# Mutations at the interface between a minibinder and a Tsukamurella polyketide cyclase family protein

The target was a Tsukamurella protein of the polyketide cyclase / dehydrase and lipid transport family, or possibly one domain of it. Its site combined the largely hydrophobic face of a helix with neighbouring loops and strands, bordered by charged side chains.

Target sequence: MPALKPVLPADLTPGNPGVYEFSVRSARPVEWVWGELTSDTPLHWCNGIRKIEWTSPRPFAAGSTRTVTLGPGISADEIFYSWEESEQLCEKAFYVQSATAPGLSRLAEKYRVEALPEGGSLFTWTLLIEPVGGAKVIGLSGLPVGLIVKWLQRDTEKYLGSA

Starting sequence of the 80-residue helical binder: GLTPDELAYADSIAAIGFSMLETRARKRGGDDDEDEEEDAEFISAFAAALARDGVSPAFIERVFERYYRRFLEERRRRRR

Folding the sequences together gives this model.
């Protein structure tokens, strides 16, 4: 699989080119939502993702790895570069080390779960999808990627947001 | 026309989108009409978005032939 480039944490700032983000409110507490994200079947509610496998042992932290299969012929190897857990806030981020996506130079994601003052939690999913060729290719609209991200958002709202 | 980098990007995003669509069809089991309508809307909107970005009809058709035809055949088999 072609190699992709690493990221810096600031690269995932909303508003930067190629960055997409959504949030979902949940009635569940931080620990419950985080438990789903760190289980043996993370993101099982995302119907567009065929399989995710942890490829490094527990306990998980920065340096943990995963393999993702979206469907036939599309897979990625991910490495977490950031992992923070507390009672009120859990956050982790990975970049893709390699993937079957030759038109992309960087792929990275951040998951954040924070307690809400009124109860429950807020799950935020941030994605960086950066094309080869950089800024000149970013001139293509983000509509196709936005549709893919909308799919992830709707599936997540169905699972986390209804209860 | 689009540059080689722009076409490679469009192709990679299309490959990802249609691979995810195929996975959604496999998982569905054929009994959620709302999800099927959403998938049909995705296909139409995705093709329109590529065209708006200047991707040629011939390229869009090739993406459809490469990735989507298998999805339709799989969906038809499961509804039997």
């Amino acid at each position: 699989m072609p190699a992709l480039k690493p990221v810096l944490p600031a690269d995932l700032t909303p508003g930067n080119p190629g960055v997409y983000e959504f949030s979902v409110r949940s009635a569940r507490p931080v620990e419950w939502v985080w438990g789903e994200l760190t289980s043996d079947t993370p993101l099982h509610w995302c119907n567009g993702i065929r399989k995710i496998e942890w490829t490094s042992p527990r306990p998980f932290a920065a340096g943990s790895t995963r393999t993702v299969t979206l469907g036939p012929g599309i897979s990625a190897d991910e490495i977490f570069y950031s992992w923070e857990e507390s009672e009120q806030l859990c956050e982790k981020a990975f970049y893709v080390q390699s993937a079957t996506a030759p038109g992309l130079s960087r792929l990275a994601e951040k998951y954040r779960v924070e307690a809400l003052p009124e109860g429950g939690s807020l799950f935020t999913w941030t994605l960086l999808i950066e094309p080869v060729g950089g800024a000149k290719v970013i001139g293509l609209s983000g509509l196709p990627v936005g549709l893919i991200v909308k799919w992830l958002q709707r599936d997540t709202e169905k699972y986390l947001g209804s209860a | 026309g689009l540059t080689p980098d722009e076409l490679a990007y469009a192709d990679s995003i299309a490959a990802i989108g249609f691979s995810m669509l195929e996975t959604r069809a496999r998982k569905r089991g054929g009994d959620d009409d709302e999800d099927e309508e959403e998938d049909a809307e995705f296909i139409s909107a995705f093709a329109a978005a590529l065209a708006r970005d200047g991707v040629s009809p011939a390229f869009i058709e090739r993406v459809f032939e490469r990735y989507y035809r298998r999805f339709l055949e799989e969906r038809r088999r499961r509804r039997r």

In the starting complex, binder helix 1 ran from target V132 and V137, past I148 and W151, to the loop around N47. Binder helix 2 lay along the target helix from L143 to R154. All structures and changes in binding described here were computed, and none was measured experimentally. Each mutant was made from the best design so far, called the working design, and compared with it.

## The surface around target L140

The mutation D53E, in binder helix 2, was predicted to be neutral. The aspartate had rested against target L140 and S141, hydrogen bonding to both the backbone and side chain of S141. The longer glutamate kept the side-chain bond but lost the backbone bond and the L140 contact, apparently at little cost. The starting sequence remained the working design.

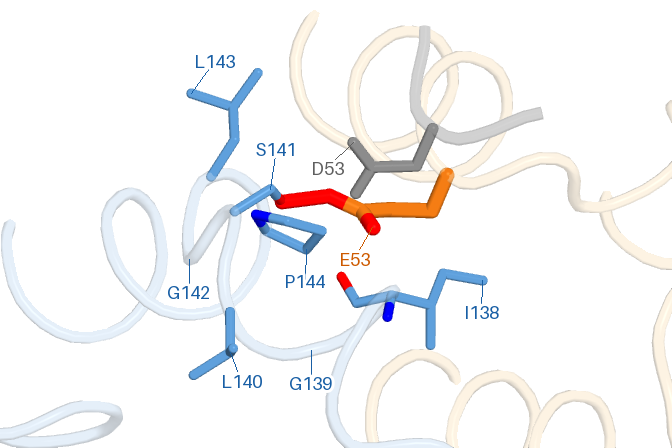
Binder mutation D53E near target L140 and S141, with the old side chain in gray, the new one in orange and target residues in blue. Here and below, any dashes link polar atoms that lie close in one sampled model; the text goes by what most predictions agree on, which may be fewer bonds.

In helix 1, E6S also gave a neutral prediction. The glutamate had lain against target V137 and L140, which the shorter serine only grazed. Elsewhere, binder E41 and F42 gained contacts with the target helix while binder D53 lost its hydrogen bonds, so gains and losses may have balanced.

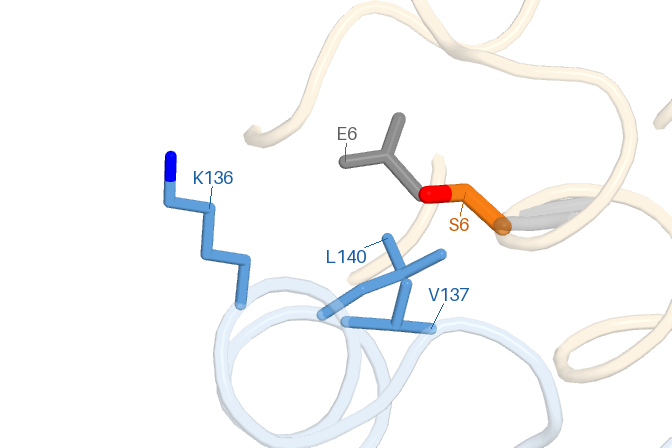
Binder mutation E6S beside target K136, V137 and L140.

The helix 2 mutant R52I was predicted to bind about as well as the working design. Arginine and isoleucine both leaned on target L143, suggesting that a stretch of hydrocarbon sufficed for this contact, with or without a charge.

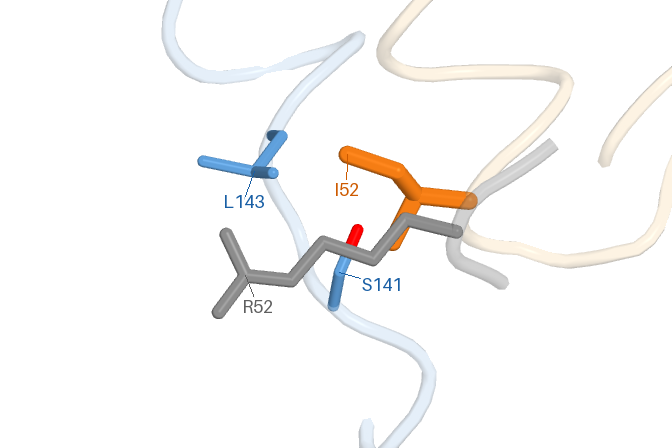
Binder mutation R52I with target S141 and L143.

## The basic patch at target R154 and K158

D35I, in the acidic stretch of helix 2, was computed to be neutral. The aspartate had only brushed target K158, and the isoleucine found no stable partner on the target, so its hydrophobic surface probably went unused.

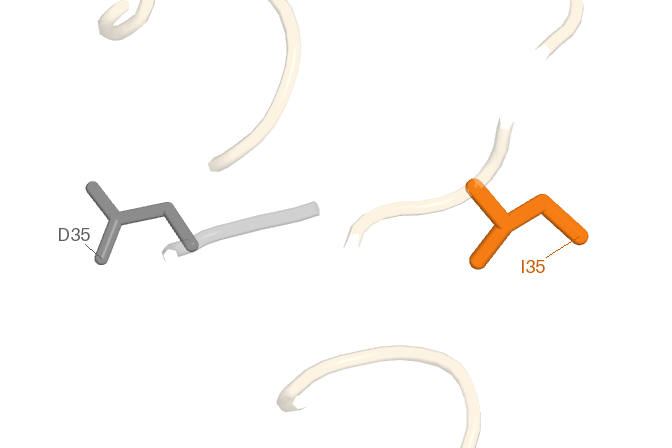
Binder mutation D35I, with the old binder overlaid on the new pose and no target residue near enough to draw.

The charge reversal E38R, one turn further along, was likewise predicted to be neutral. The glutamate had formed a salt bridge with target R154, whereas the arginine sat near the like charge of target K158. Such an exchange would ordinarily be unfavorable, and the contacts did not explain why it was tolerated.

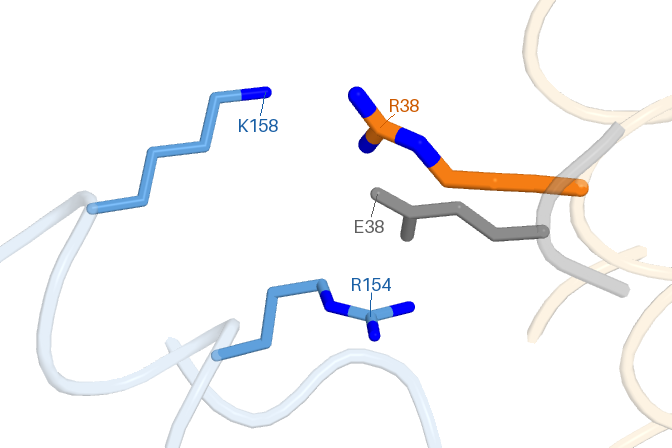
Binder mutation E38R alongside target R154 and K158.

For D35W, the prediction was again neutral. Despite its size, tryptophan replaced the aspartate's marginal approach to target K158 with no lasting contact. Together with D35I, this suggested that position 35 lay outside the useful interface.

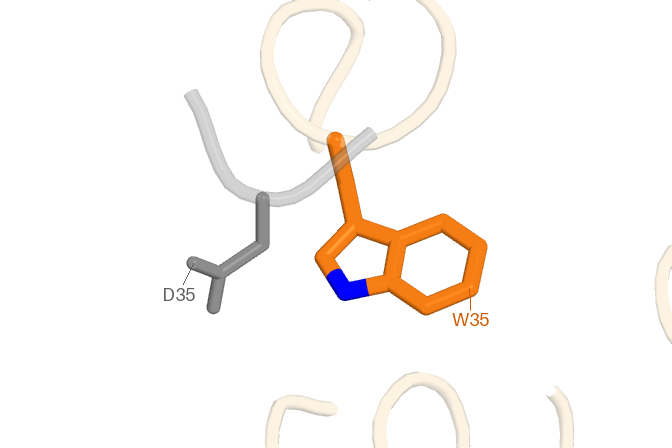
Binder mutation D35W, with the old binder superposed on the new pose and no target residue within drawing range.

## The loop and strand around target N47 and R50

K27L, late in helix 1, had a neutral predicted effect. The lysine had touched target N47 and hydrogen bonded to the backbone of target C46 and I49. Leucine, whose side chain cannot donate hydrogen bonds, made no persistent contact. Competition from water may have limited the value of the original bonds.

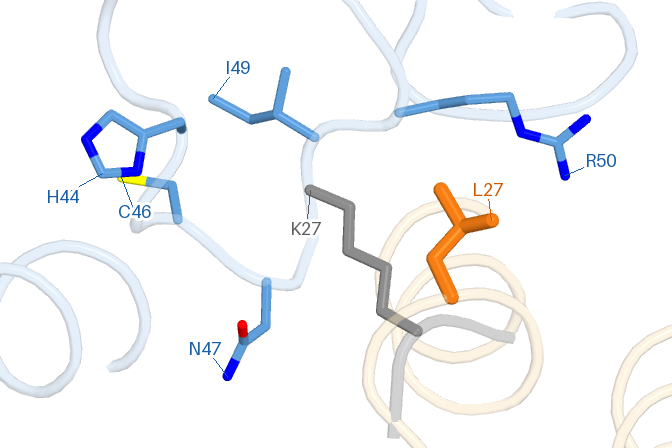
Binder mutation K27L near target C46, N47 and I49.

The nearby mutation T23Q left predicted binding essentially unchanged. Glutamine preserved the threonine's packing against target G48, I49 and R50 but lost its hydrogen bond to the backbone of target L70. That bond therefore appeared dispensable, and the working design was still the starting sequence.

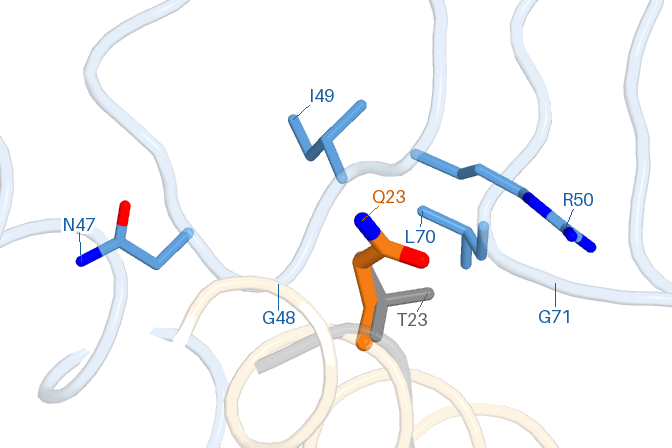
Binder mutation T23Q among target G48, I49, R50 and L70.

## Binder helix 4 and the surface around target W151

R69P, in helix 4, was predicted to be beneficial and entered the working design. Neither arginine nor proline made a stable contact with the target, but binder Y67 in helix 3 newly met target P72 and G73. Proline restricts the backbone and may have altered the junction between the two helices, repositioning Y67. This indirect explanation remained an inference.

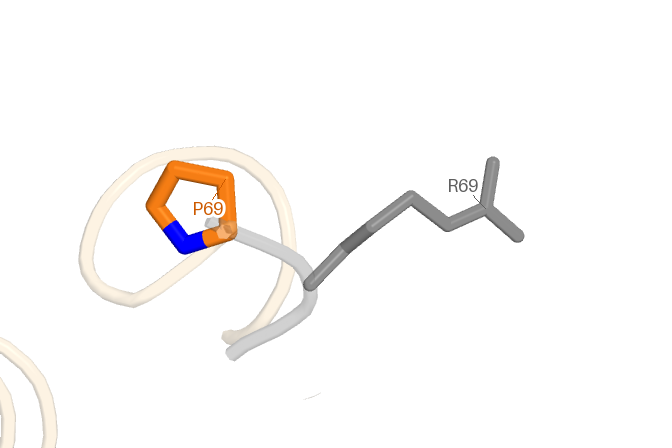
Binder mutation R69P, with no target residue close enough to be shown.

Adding L21Y in helix 1 was also predicted to be beneficial, and the double mutant became the working design. Both side chains lay against target W151, but the flat tyrosine ring may have suited the indole better than branched leucine did.

The surrounding interface shifted too. Binder I16 reached target L70, binder E22 formed a salt bridge with target R50, and binder F42 met target R154. Binder Y67 meanwhile lost its recent contacts with target P72 and G73. The predicted gain thus belonged to L21Y but could not be assigned to any single interaction.

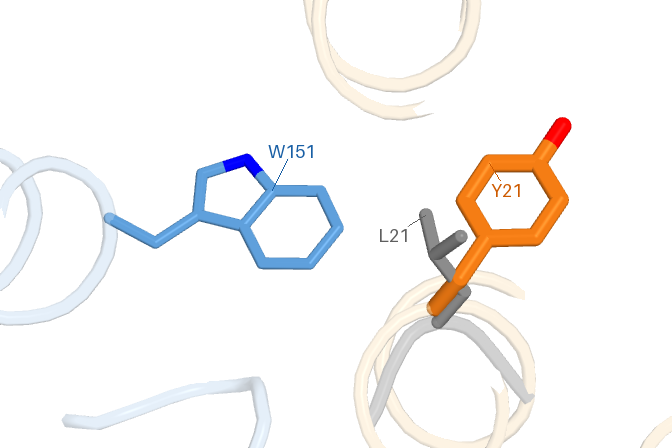
Binder mutation L21Y next to target W151.

D39G, in helix 2, was predicted to be deleterious and was not carried forward. In the working design the aspartate rested against target W151, a contact that glycine had no side chain to maintain. The salt bridge from binder E22 to target R50 also disappeared, as did the contacts of binder F42 with target R154 and binder Y67 with target I74. New packing by binder M20 and F42 evidently did not compensate. Reduced coverage of W151 and glycine's tendency to loosen helices were both plausible causes.

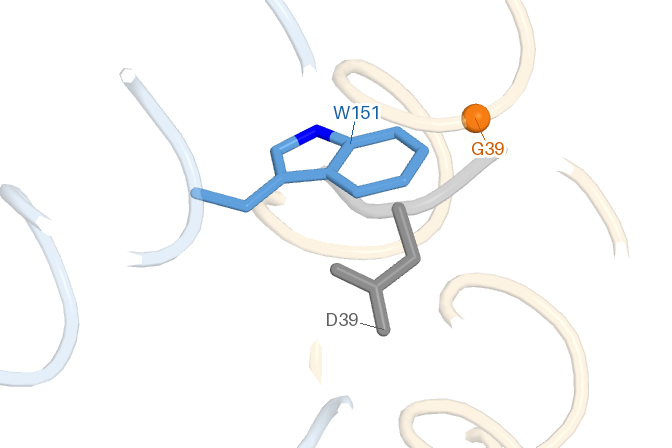
Binder mutation D39G next to target W151.

## The rim at target P144, R50 and G103

In helix 2, L50F was neutral in the prediction. Leucine and phenylalanine both contacted target P144, and the larger ring found no additional partner. Binder I13 gained a contact with target P144 while binder Y9 lost one with target L140, consistent with packing being redistributed without net gain.

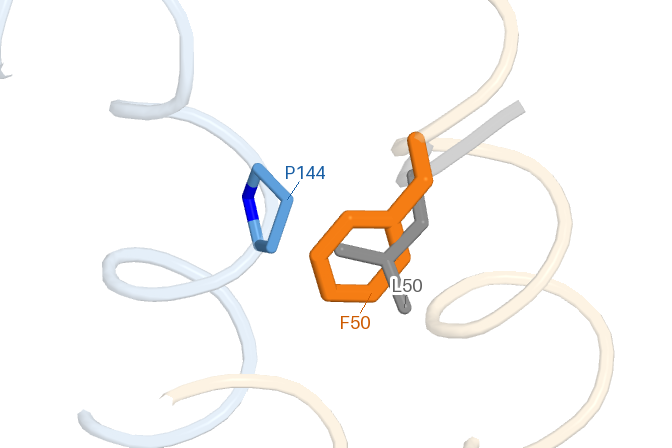
Binder mutation L50F beside target P144.

D53E, now made in the design carrying L21Y and R69P, was predicted to be neutral here as well. In this setting the aspartate touched only target L140, and the glutamate merely skimmed target G139. The two backgrounds together suggested that the exact fit of this acidic side chain mattered little.

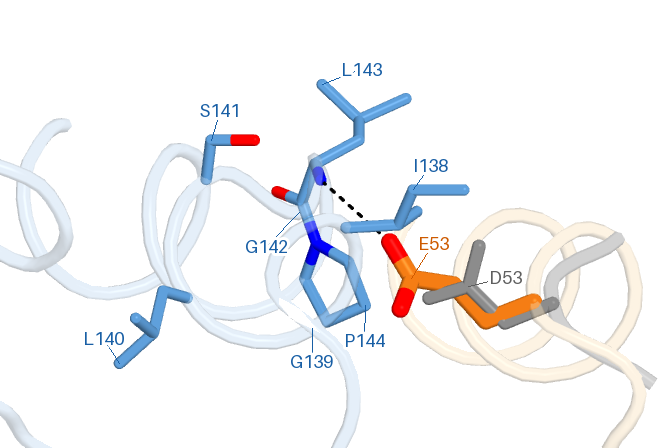
Binder mutation D53E near target G139, L140 and S141.

Reversing a helix 1 charge with R26E had a neutral computed effect. The arginine had sat close to the positive charge of target R50, and the glutamate turned that pairing into a salt bridge. However, binder E22 lost its own bridge to R50, and binder E38 lost one to target K158. The new pair may simply have substituted for an existing one.

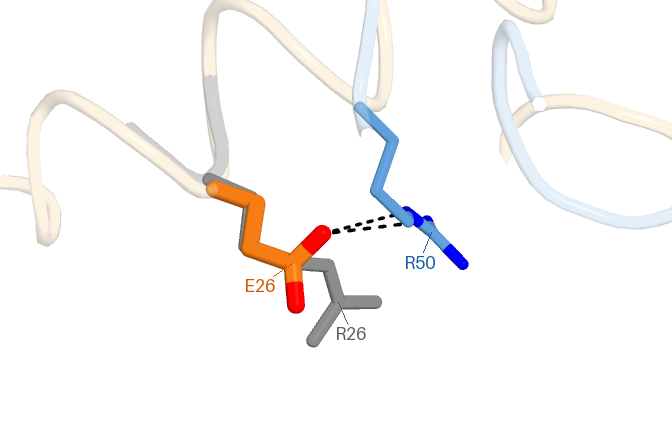
Binder mutation R26E facing target R50.

The helix 1 mutation S12A was predicted to be neutral, leaving the working design unchanged. Serine had touched target A101 and hydrogen bonded to the backbone of target G103. Alanine lacked the hydroxyl and instead settled against target L104, apparently an even exchange of polar for nonpolar contact.

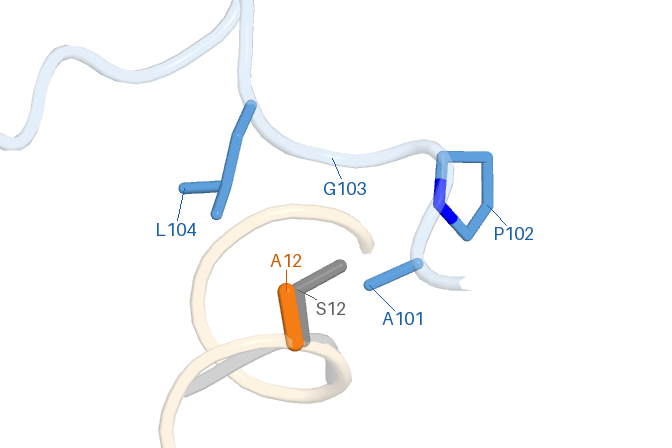
Binder mutation S12A with target A101, P102, G103 and L104.

## The interface as a whole

The best design overall carried L21Y and R69P. It was predicted to bind better than the starting design, and its interface was modelled with confidence.

Final sequence: GLTPDELAYADSIAAIGFSMYETRARKRGGDDDEDEEEDAEFISAFAAALARDGVSPAFIERVFERYYPRFLEERRRRRR

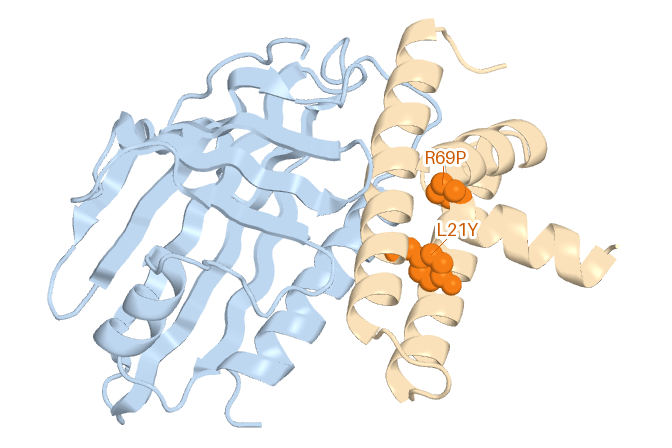
The whole final complex, with the target in pale blue, the binder in pale orange and the side chains introduced by L21Y and R69P as orange spheres.

The predictions favored a binder that surrounded target W151, with tyrosine preferred to leucine at position 21 and further packing from binder M20, R24, D39, F42 and I43. Nonpolar and aromatic side chains covered much of the remaining site. Binder Y9 lay on target L104, P131, V137 and L140, while binder I13, I16, F46, A49 and L50 lined the target helix between L143 and I148. At the border, binder E22, R24 and E38 paired with opposite charges on target R50, D155 and R154/K158, respectively. Most of these binder positions were never mutated, so their importance rested on modelled contacts alone.

Away from the contact surface, the predictions favored proline over arginine at binder position 69. They gave no reward for hydrophobic bulk at position 35, a larger side chain at 50 or charge reversals at 26 and 38, and they tolerated the loss of peripheral hydrogen bonds. The change they argued against was glycine at position 39, within a helix and beside target W151.